User: The target is a putative toxin-antitoxin system toxin component of the PIN family, from Meiothermus.

Target sequence: MRVVLDTNIYISTLIAPASRVARVYWAWRSGQFTLLTSRAQLAELRRVSRYAKFKDIIRPAQAGAMINTLKARAELVPHGKAKPLSQDTDDDLILLIATEGKANYLVSLDEEHVLSLKKVGKTRIIRPEQLMKLLE

Starting nanobody, numbered sequentially: QVQLVESGGGLVQAGGSLRLSCGASGTDFRANAMGWYRQASGKQRELVASIRNDGTTNYADSVKGRFTISRDNAKNTVYLQMNSLKPEDTAVYYCKAVGLVGGGWYEYWGQGTQVTVSS

Co-folded model of the target and the binder:
Amino acid sequence: MRVVLDTNIYISTLIAPASRVARVYWAWRSGQFTLLTSRAQLAELRRVSRYAKFKDIIRPAQAGAMINTLKARAELVPHGKAKPLSQDTDDDLILLIATEGKANYLVSLDEEHVLSLKKVGKTRIIRPEQLMKLLE
Amino acid sequence: QVQLVESGGGLVQAGGSLRLSCGASGTDFRANAMGWYRQASGKQRELVASIRNDGTTNYADSVKGRFTISRDNAKNTVYLQMNSLKPEDTAVYYCKAVGLVGGGWYEYWGQGTQVTVSS
Repeated sequence: MRVVLDTNIYISTLIAPASRVARVYWAWRSGQFTLLTSRAQLAELRRVSRYAKFKDIIRPAQAGAMINTLKARAELVPHGKAKPLSQDTDDDLILLIATEGKANYLVSLDEEHVLSLKKVGKTRIIRPEQLMKLLE
Repeated sequence: QVQLVESGGGLVQAGGSLRLSCGASGTDFRANAMGWYRQASGKQRELVASIRNDGTTNYADSVKGRFTISRDNAKNTVYLQMNSLKPEDTAVYYCKAVGLVGGGWYEYWGQGTQVTVSS
């Protein structure tokens, strides 16, 4: 099972590691699926983790440790530059990773711009709780 | 509609203690990071303490060893235990939550509670 996670799932894990959304990340850490990411997504994760609203919640070392784990254990998908596939340019990156990496699933929290697409190529777009159900 | 309601402020003598509470409603509390900030008259708002839903904490240097942040996820409440209070702790104390709405992250603030520490 090959899965792409929306960047906000990683951010949710950094902010609220005991949350229901974070269970997806921990399922990957326990070896339950193949996680796809890219160098561009990891750069976005680092940048977003440093937003002012997160300054007192996410320490740079915490984000760095997650990024290092992703570099070491996730599959890094090489890809070109993202093209507009949705109405939100930040979402175009995860769609590109999913198509280039031949993901079975793309997991997102974004009802308006990502989940509304339902799929991209052969990749089905689902919610975190739907992935957790598939793993059990 | 996210609402944060602070309570427990008041007047206290130097060396005394207060416990602040912040009740949250209208949000998935367990998915939020929580924090206490303060603003003294004429100064910028500053972090006092923050806490994530796994209990991991962060404190301003000026309050380490004197203040303790905690949360009760069952009661949707975050606390600030303030011991060994000093006049320089006098400020309005604000509760903050960081939560996800739609595809983005947003800040929510309470209205604040006054803490006054007298000599």

Advisor: All structures and outcomes here are computed predictions, unconfirmed by experiment.

User: The binder's Ala33, in CDR1, rests against target Ile57. Does Ala33→Met give better predicted affinity than the starting design has?

Advisor: No, predicted affinity is much poorer. Methionine still meets Ile57, but the binder loses its hydrogen bonds to the backbone of target Asp56 and Lys53, and its Arg52 leaves target Ile15. The longer side chain probably pushes neighboring contacts apart.

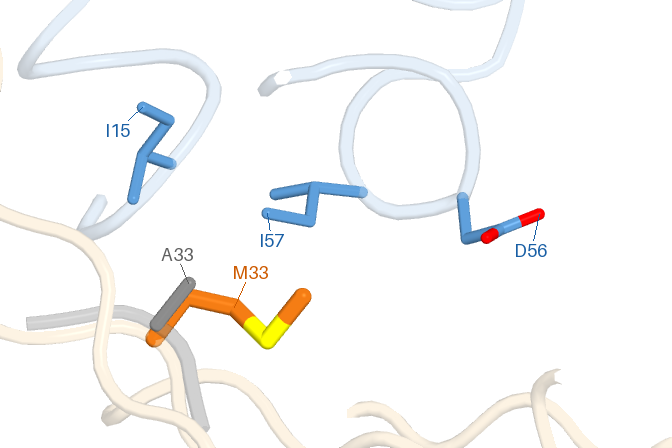
Ala33→Met near target Ile15, Asp56 and Ile57, with the old side chain gray, the new one orange and target residues blue. Throughout, dashed lines are the polar contacts of just the one model drawn; the description keeps to bonds found in a majority of the models.

User: In CDR2, Asp54 lies against target Pro17 and Asn58 grazes target Asp56; in CDR3, Gly104 grazes target Asn8. With Asp54→Tyr, Asn58→Asp and Gly104→Ser, would modelled binding suffer?

Advisor: Yes, it is predicted to suffer. Tyr54 meets target Ala18, Asp58 forms a salt bridge with target Arg59, and Ser104 has no lasting contact. Losing hydrogen bonds to the backbone of target Ala18 and Lys53, plus packing on Pro17, may outweigh the new charge pair.

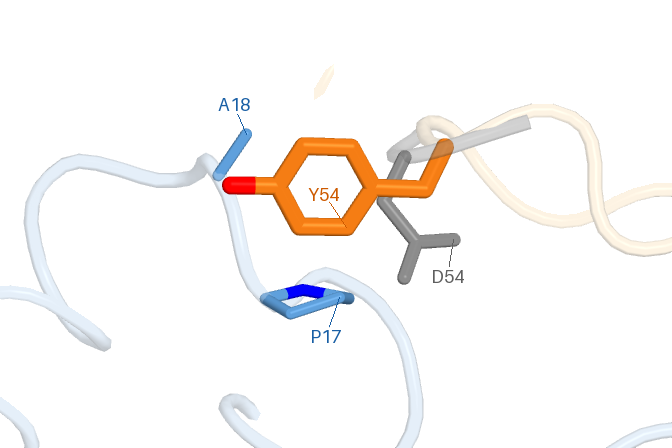
Asp54→Tyr beside target Pro17 and Ala18.

User: Asn53 in CDR2 touches target Ala16 and Ala18, hydrogen-bonding to the latter's backbone. The backbone of Gly103 in CDR3 bonds to target Asn8. Tighter or looser predicted binding after Asn53→His and Gly103→Ile?

Advisor: Much looser in the prediction, with no reliable placement of the binder. Both substitutions add bulk where backbone hydrogen bonds require a close approach, so either could be responsible.

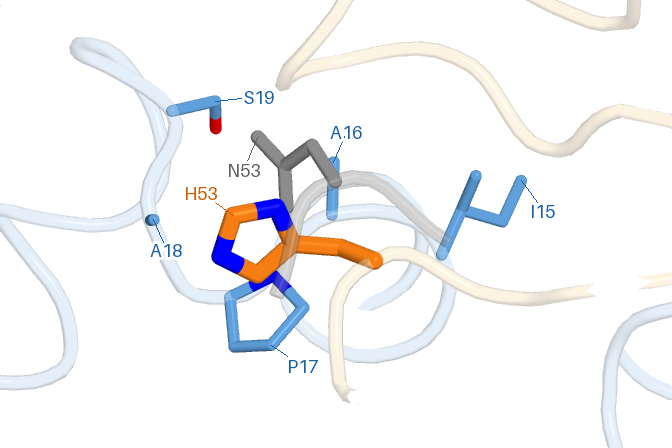
Asn53→His beside target residues Ile15 through Ser19.

User: In CDR3, Val98 contacts target Phe54 and Ile57, while Gly102 brushes target Leu109. Can you tell me whether Val98→Thr with Gly102→Leu damages the modelled interface?

Advisor: Yes, binding is expected to suffer greatly. Thr98 keeps both partners and Leu102 reaches target Leu109 and Glu111, but CDR3 loses backbone hydrogen bonds to target Asn8 and Lys53. A hydroxyl may suit the hydrophobic patch poorly, or replacing glycine may distort the loop.

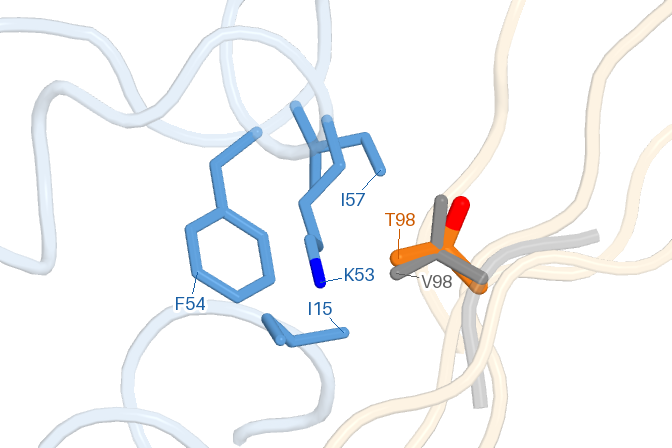
Val98→Thr among target Ile15, Lys53, Phe54 and Ile57.

User: The binder's Asn53 and Asp54 together cover target Ala16, Pro17 and Ala18. Do Asn53→Lys and Asp54→Leu give better predicted affinity than the working design has?

Advisor: No, computed affinity is far poorer, and the binding arrangement is too uncertain to read contacts from. Possibly a long lysine cannot reproduce asparagine's short hydrogen bond to the target loop, though the leucine may also contribute.

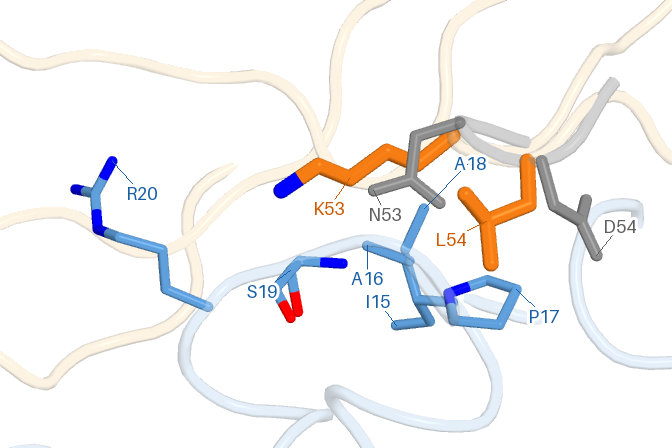
Asn53→Lys and Asp54→Leu overlaid on the working design's pose, beside target Ile15 through Arg20.

User: Ser50 in CDR2 hydrogen-bonds to the backbone of target Asp56, and Leu100 in CDR3 leans on target Leu109. If Ser50→Lys and Leu100→Val were made, would predicted binding suffer?

Advisor: Yes, predicted binding falls sharply, and no dependable complex emerges. Lysine may not fit in serine's space, and the shorter valine may fall short of Leu109.

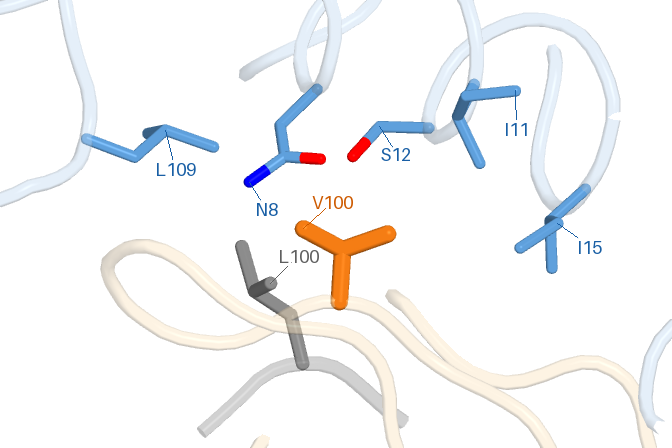
Leu100→Val near target Asn8, Ser12 and Leu109.

User: The binder's Thr56, in CDR2, has no stable target contact. Is Thr56→Ser predicted to bind tighter or looser?

Advisor: Neither, really: predicted binding is about the same. Serine also makes no stable contact, so the missing methyl group probably matters little. The starting sequence remains the working design.

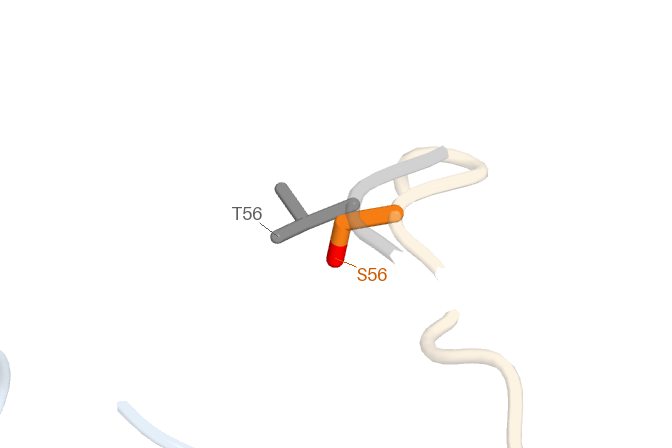
Thr56→Ser, with no target residue close enough to draw.

User: In CDR3, Trp105 lies against target Asn8, Ile11, Ser12, Ile15 and Phe54, hydrogen-bonding to Asn8 and, through its backbone, to target Lys53. Val98 touches target Phe54 and Ile57, and Glu107 touches Lys53. Do Val98→Leu, Trp105→Phe and Glu107→Asp damage the modelled interface?

Advisor: No, they are predicted to benefit binding, and this mutant becomes the working design. Leu98 meets target Ile15 and Phe54. Phe105 keeps tryptophan's contacts except the hydrogen bond to Asn8. Asp107 has no steady partner, and binder Lys96 loses its bond to the Lys53 backbone. A better hydrophobic fit may offset these losses, but no single substitution can be credited.

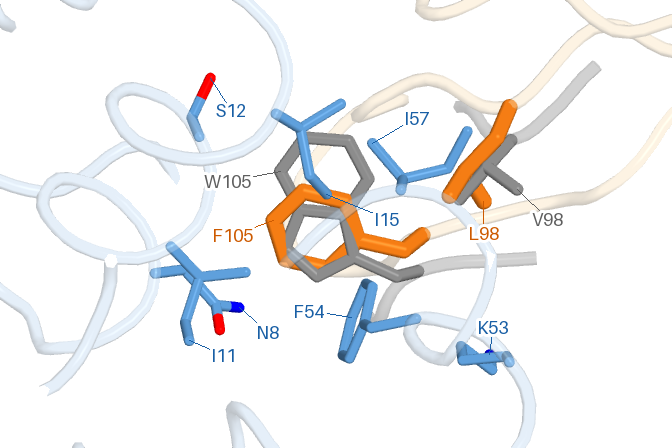
Trp105→Phe and Val98→Leu among target Asn8, Ile11, Ile15, Phe54 and Ile57.

User: The binder's Leu98 and Phe105 now share target Ile15 and Phe54. Do Leu98→Thr and Phe105→Met improve predicted affinity?

Advisor: No, it is predicted to be much poorer. Thr98 trades Ile15 for target Ile57, and Met105 keeps the ring's partners except target Ser12. A small polar residue and a flexible chain probably fill this patch less well than leucine and an aromatic ring.

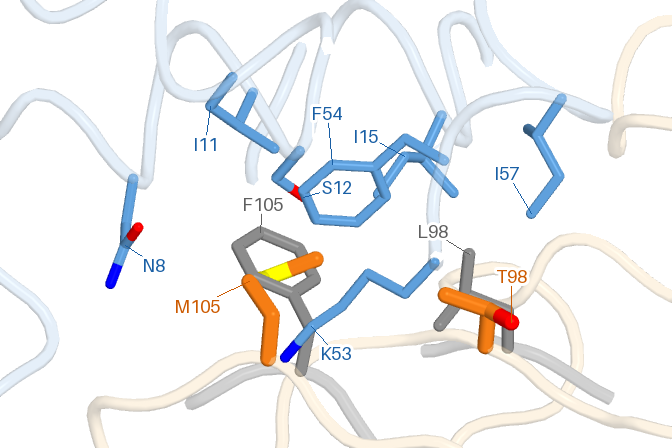
Phe105→Met and Leu98→Thr among target Ser12, Ile15, Phe54 and Ile57.

User: Arg52 in CDR2 hydrogen-bonds to the backbone of target Leu14 and touches target Ile15, Pro17 and Ile57. Asn53 holds target Ala16 and Ala18, while Asp28 in CDR1 has no steady partner. Would modelled binding suffer with Asp28→Glu, Arg52→Tyr and Asn53→Tyr?

Advisor: Yes, a severe loss is predicted, and the binder's position becomes uncertain. Adjacent bulky rings may be unable to reproduce the two hydrogen bonds to the target backbone.

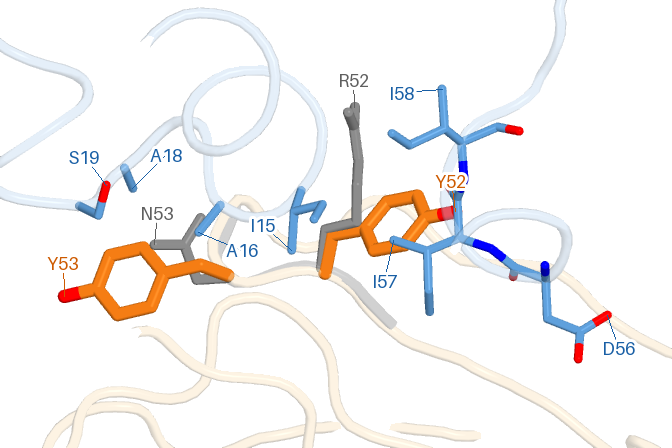
Arg52→Tyr and Asn53→Tyr overlaid on the working design's pose, near target Ile15, Ala16, Ala18 and Ile57.

User: Ala31 in CDR1 skims target Ala16 and Ser19, Leu98 contacts target Ile15 and Phe54, and Gly103 bonds to target Asn8. Tighter or looser predicted binding after Ala31→Pro, Leu98→His and Gly103→Tyr?

Advisor: Far looser, as computed, without a trustworthy bound structure. Histidine brings polarity to a hydrophobic patch, while proline and tyrosine could reshape their loops; any of these might contribute.

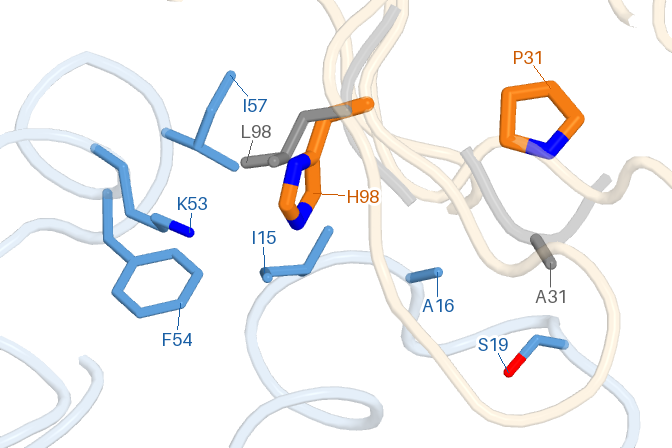
Leu98→His and Ala31→Pro overlaid on the working design's pose, near target Ile15, Ala16, Ser19 and Phe54.

User: Asn32 in CDR1 makes no consistent target contact. Can you tell me whether Asn32→Tyr harms the modelled interface?

Advisor: No, predicted binding improves, and Tyr32 joins the working design. It only brushes target Ala16, but binder Leu100 gains contact with target Ser12 and binder Asp107 forms a salt bridge with target Lys53. The benefit may be indirect, through loop positioning, since tyrosine's own contact hardly explains it.

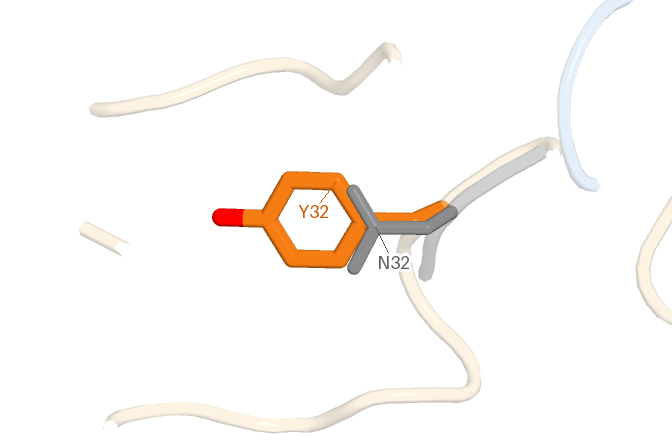
Asn32→Tyr, with no target residue close enough to draw.

User: The binder's Arg52 spans target Leu14, Ile15, Pro17 and Ile57, and its Asp54 also touches Pro17. Do Arg52→Thr and Asp54→Gln give better predicted affinity?

Advisor: No, expected affinity is much poorer. Gln54 contacts target Pro17 and Ala18, but Thr52 only skims arginine's former partners and loses the hydrogen bond to Leu14. Threonine is probably too short, although its effect is not isolated.

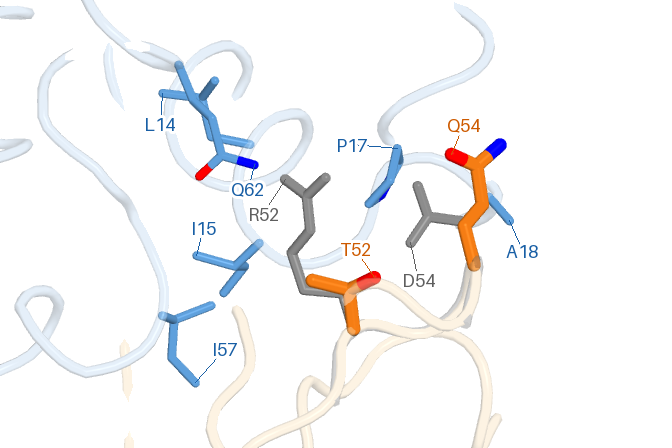
Arg52→Thr and Asp54→Gln near target Leu14, Ile15, Pro17, Ala18 and Ile57.

User: The binder's Ala33 still sits against target Ile57. If Ala33→Pro were made, would predicted binding suffer?

Advisor: Yes, modelled binding drops steeply, with no convincing placement. Proline restricts the backbone and removes its amide hydrogen, which may distort CDR1. Together with the methionine result, this suggests a snug site with little tolerance for a different shape.

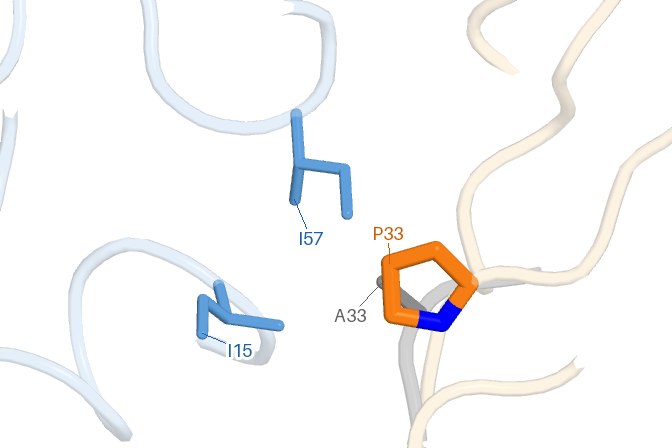
Ala33→Pro beside target Ile15 and Ile57.

User: The binder's Ser50 and Asn53 bond to the backbone of target Asp56 and Ala18 respectively, and its Gly102 grazes target Leu109 and Asp110. Tighter or looser predicted binding after Ser50→Arg, Asn53→Phe and Gly102→Lys?

Advisor: Much looser, by prediction. Arg50 forms a salt bridge with Asp56, bonds to the backbone of target Lys55 and touches target Ile57. Phe53 meets target Pro17 and Ala18 without the hydrogen bond, and Lys102 stays peripheral. Meanwhile, binder framework residues Tyr37 and Leu47 lose Asp56, and binder Arg52 nears the similarly charged target Arg59. The new contacts seem to displace better ones.

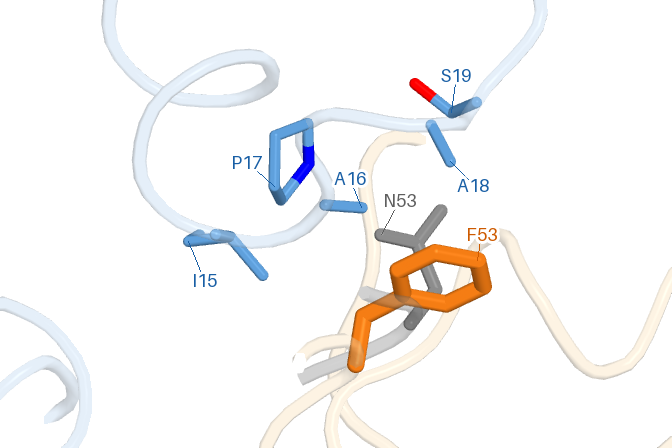
Asn53→Phe beside target residues Ile15 through Ser19.

User: Arg30 in CDR1 lightly touches target Ala16 and Ser19, and Asn58 in CDR2 now hydrogen-bonds to target Arg59. Do Arg30→Met and Asn58→Arg damage the modelled interface?

Advisor: No, binding is predicted to benefit, and both enter the working design. Met30 settles against target Ala18. Arg58 bonds to the backbone of target Lys55 and lies along target Asp56 and Arg59. The added contacts may outweigh repulsion between the arginines, though the two substitutions cannot be separated.

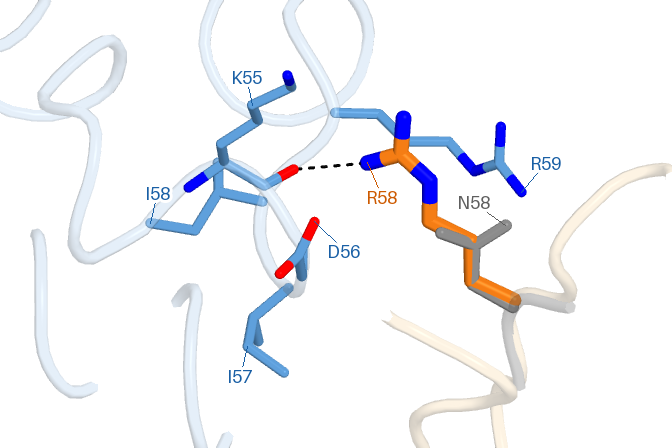
Asn58→Arg beside target residues Lys55 through Arg59.

User: Which design is best overall?

Advisor: The one carrying Arg30→Met, Asn32→Tyr, Asn58→Arg, Val98→Leu, Trp105→Phe and Glu107→Asp. It is predicted to bind far better than the start, with a confidently modelled interface.

Final sequence: QVQLVESGGGLVQAGGSLRLSCGASGTDFMAYAMGWYRQASGKQRELVASIRNDGTTRYADSVKGRFTISRDNAKNTVYLQMNSLKPEDTAVYYCKALGLVGGGFYDYWGQGTQVTVSS

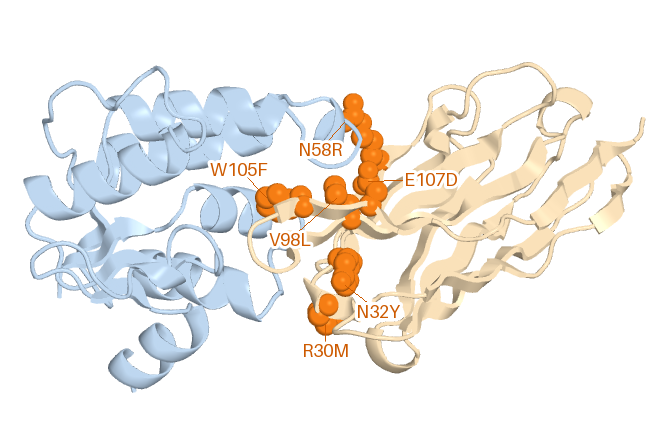
The final complex, with the target pale blue, the binder pale orange and substituted side chains as orange spheres.

User: What does this target want from a binder?

Advisor: The predictions favor hydrophobic CDR3 side chains: Leu98 and Phe105 over target Ile15 and Phe54, and Leu100 against target Ser12 and Leu109. They also favor hydrogen bonds to the target backbone, from a small Ser50 to Asp56, a long Arg52 to Leu14, a compact Asn53 to Ala18 and Arg58 to Lys55.

Around these, binder Ala33 fits against target Ile57, Tyr37 and Leu47 hold target Asp56, Met30 covers target Ala18, and the Gly103 backbone bonds to target Asn8. Binder Asp28 and Asp107 pair with target Arg20 and Lys53, while Tyr32 appears to help indirectly.

The clearest things to avoid are methionine and proline at binder position 33. On the weaker evidence of combined substitutions, the predictions also disfavor long cationic residues at 50, polar residues at 98, replacing Arg52, Asn53 or Asp54, and bulk at Gly102 or Gly103. They favor preserving this contact network over adding a salt bridge at its expense.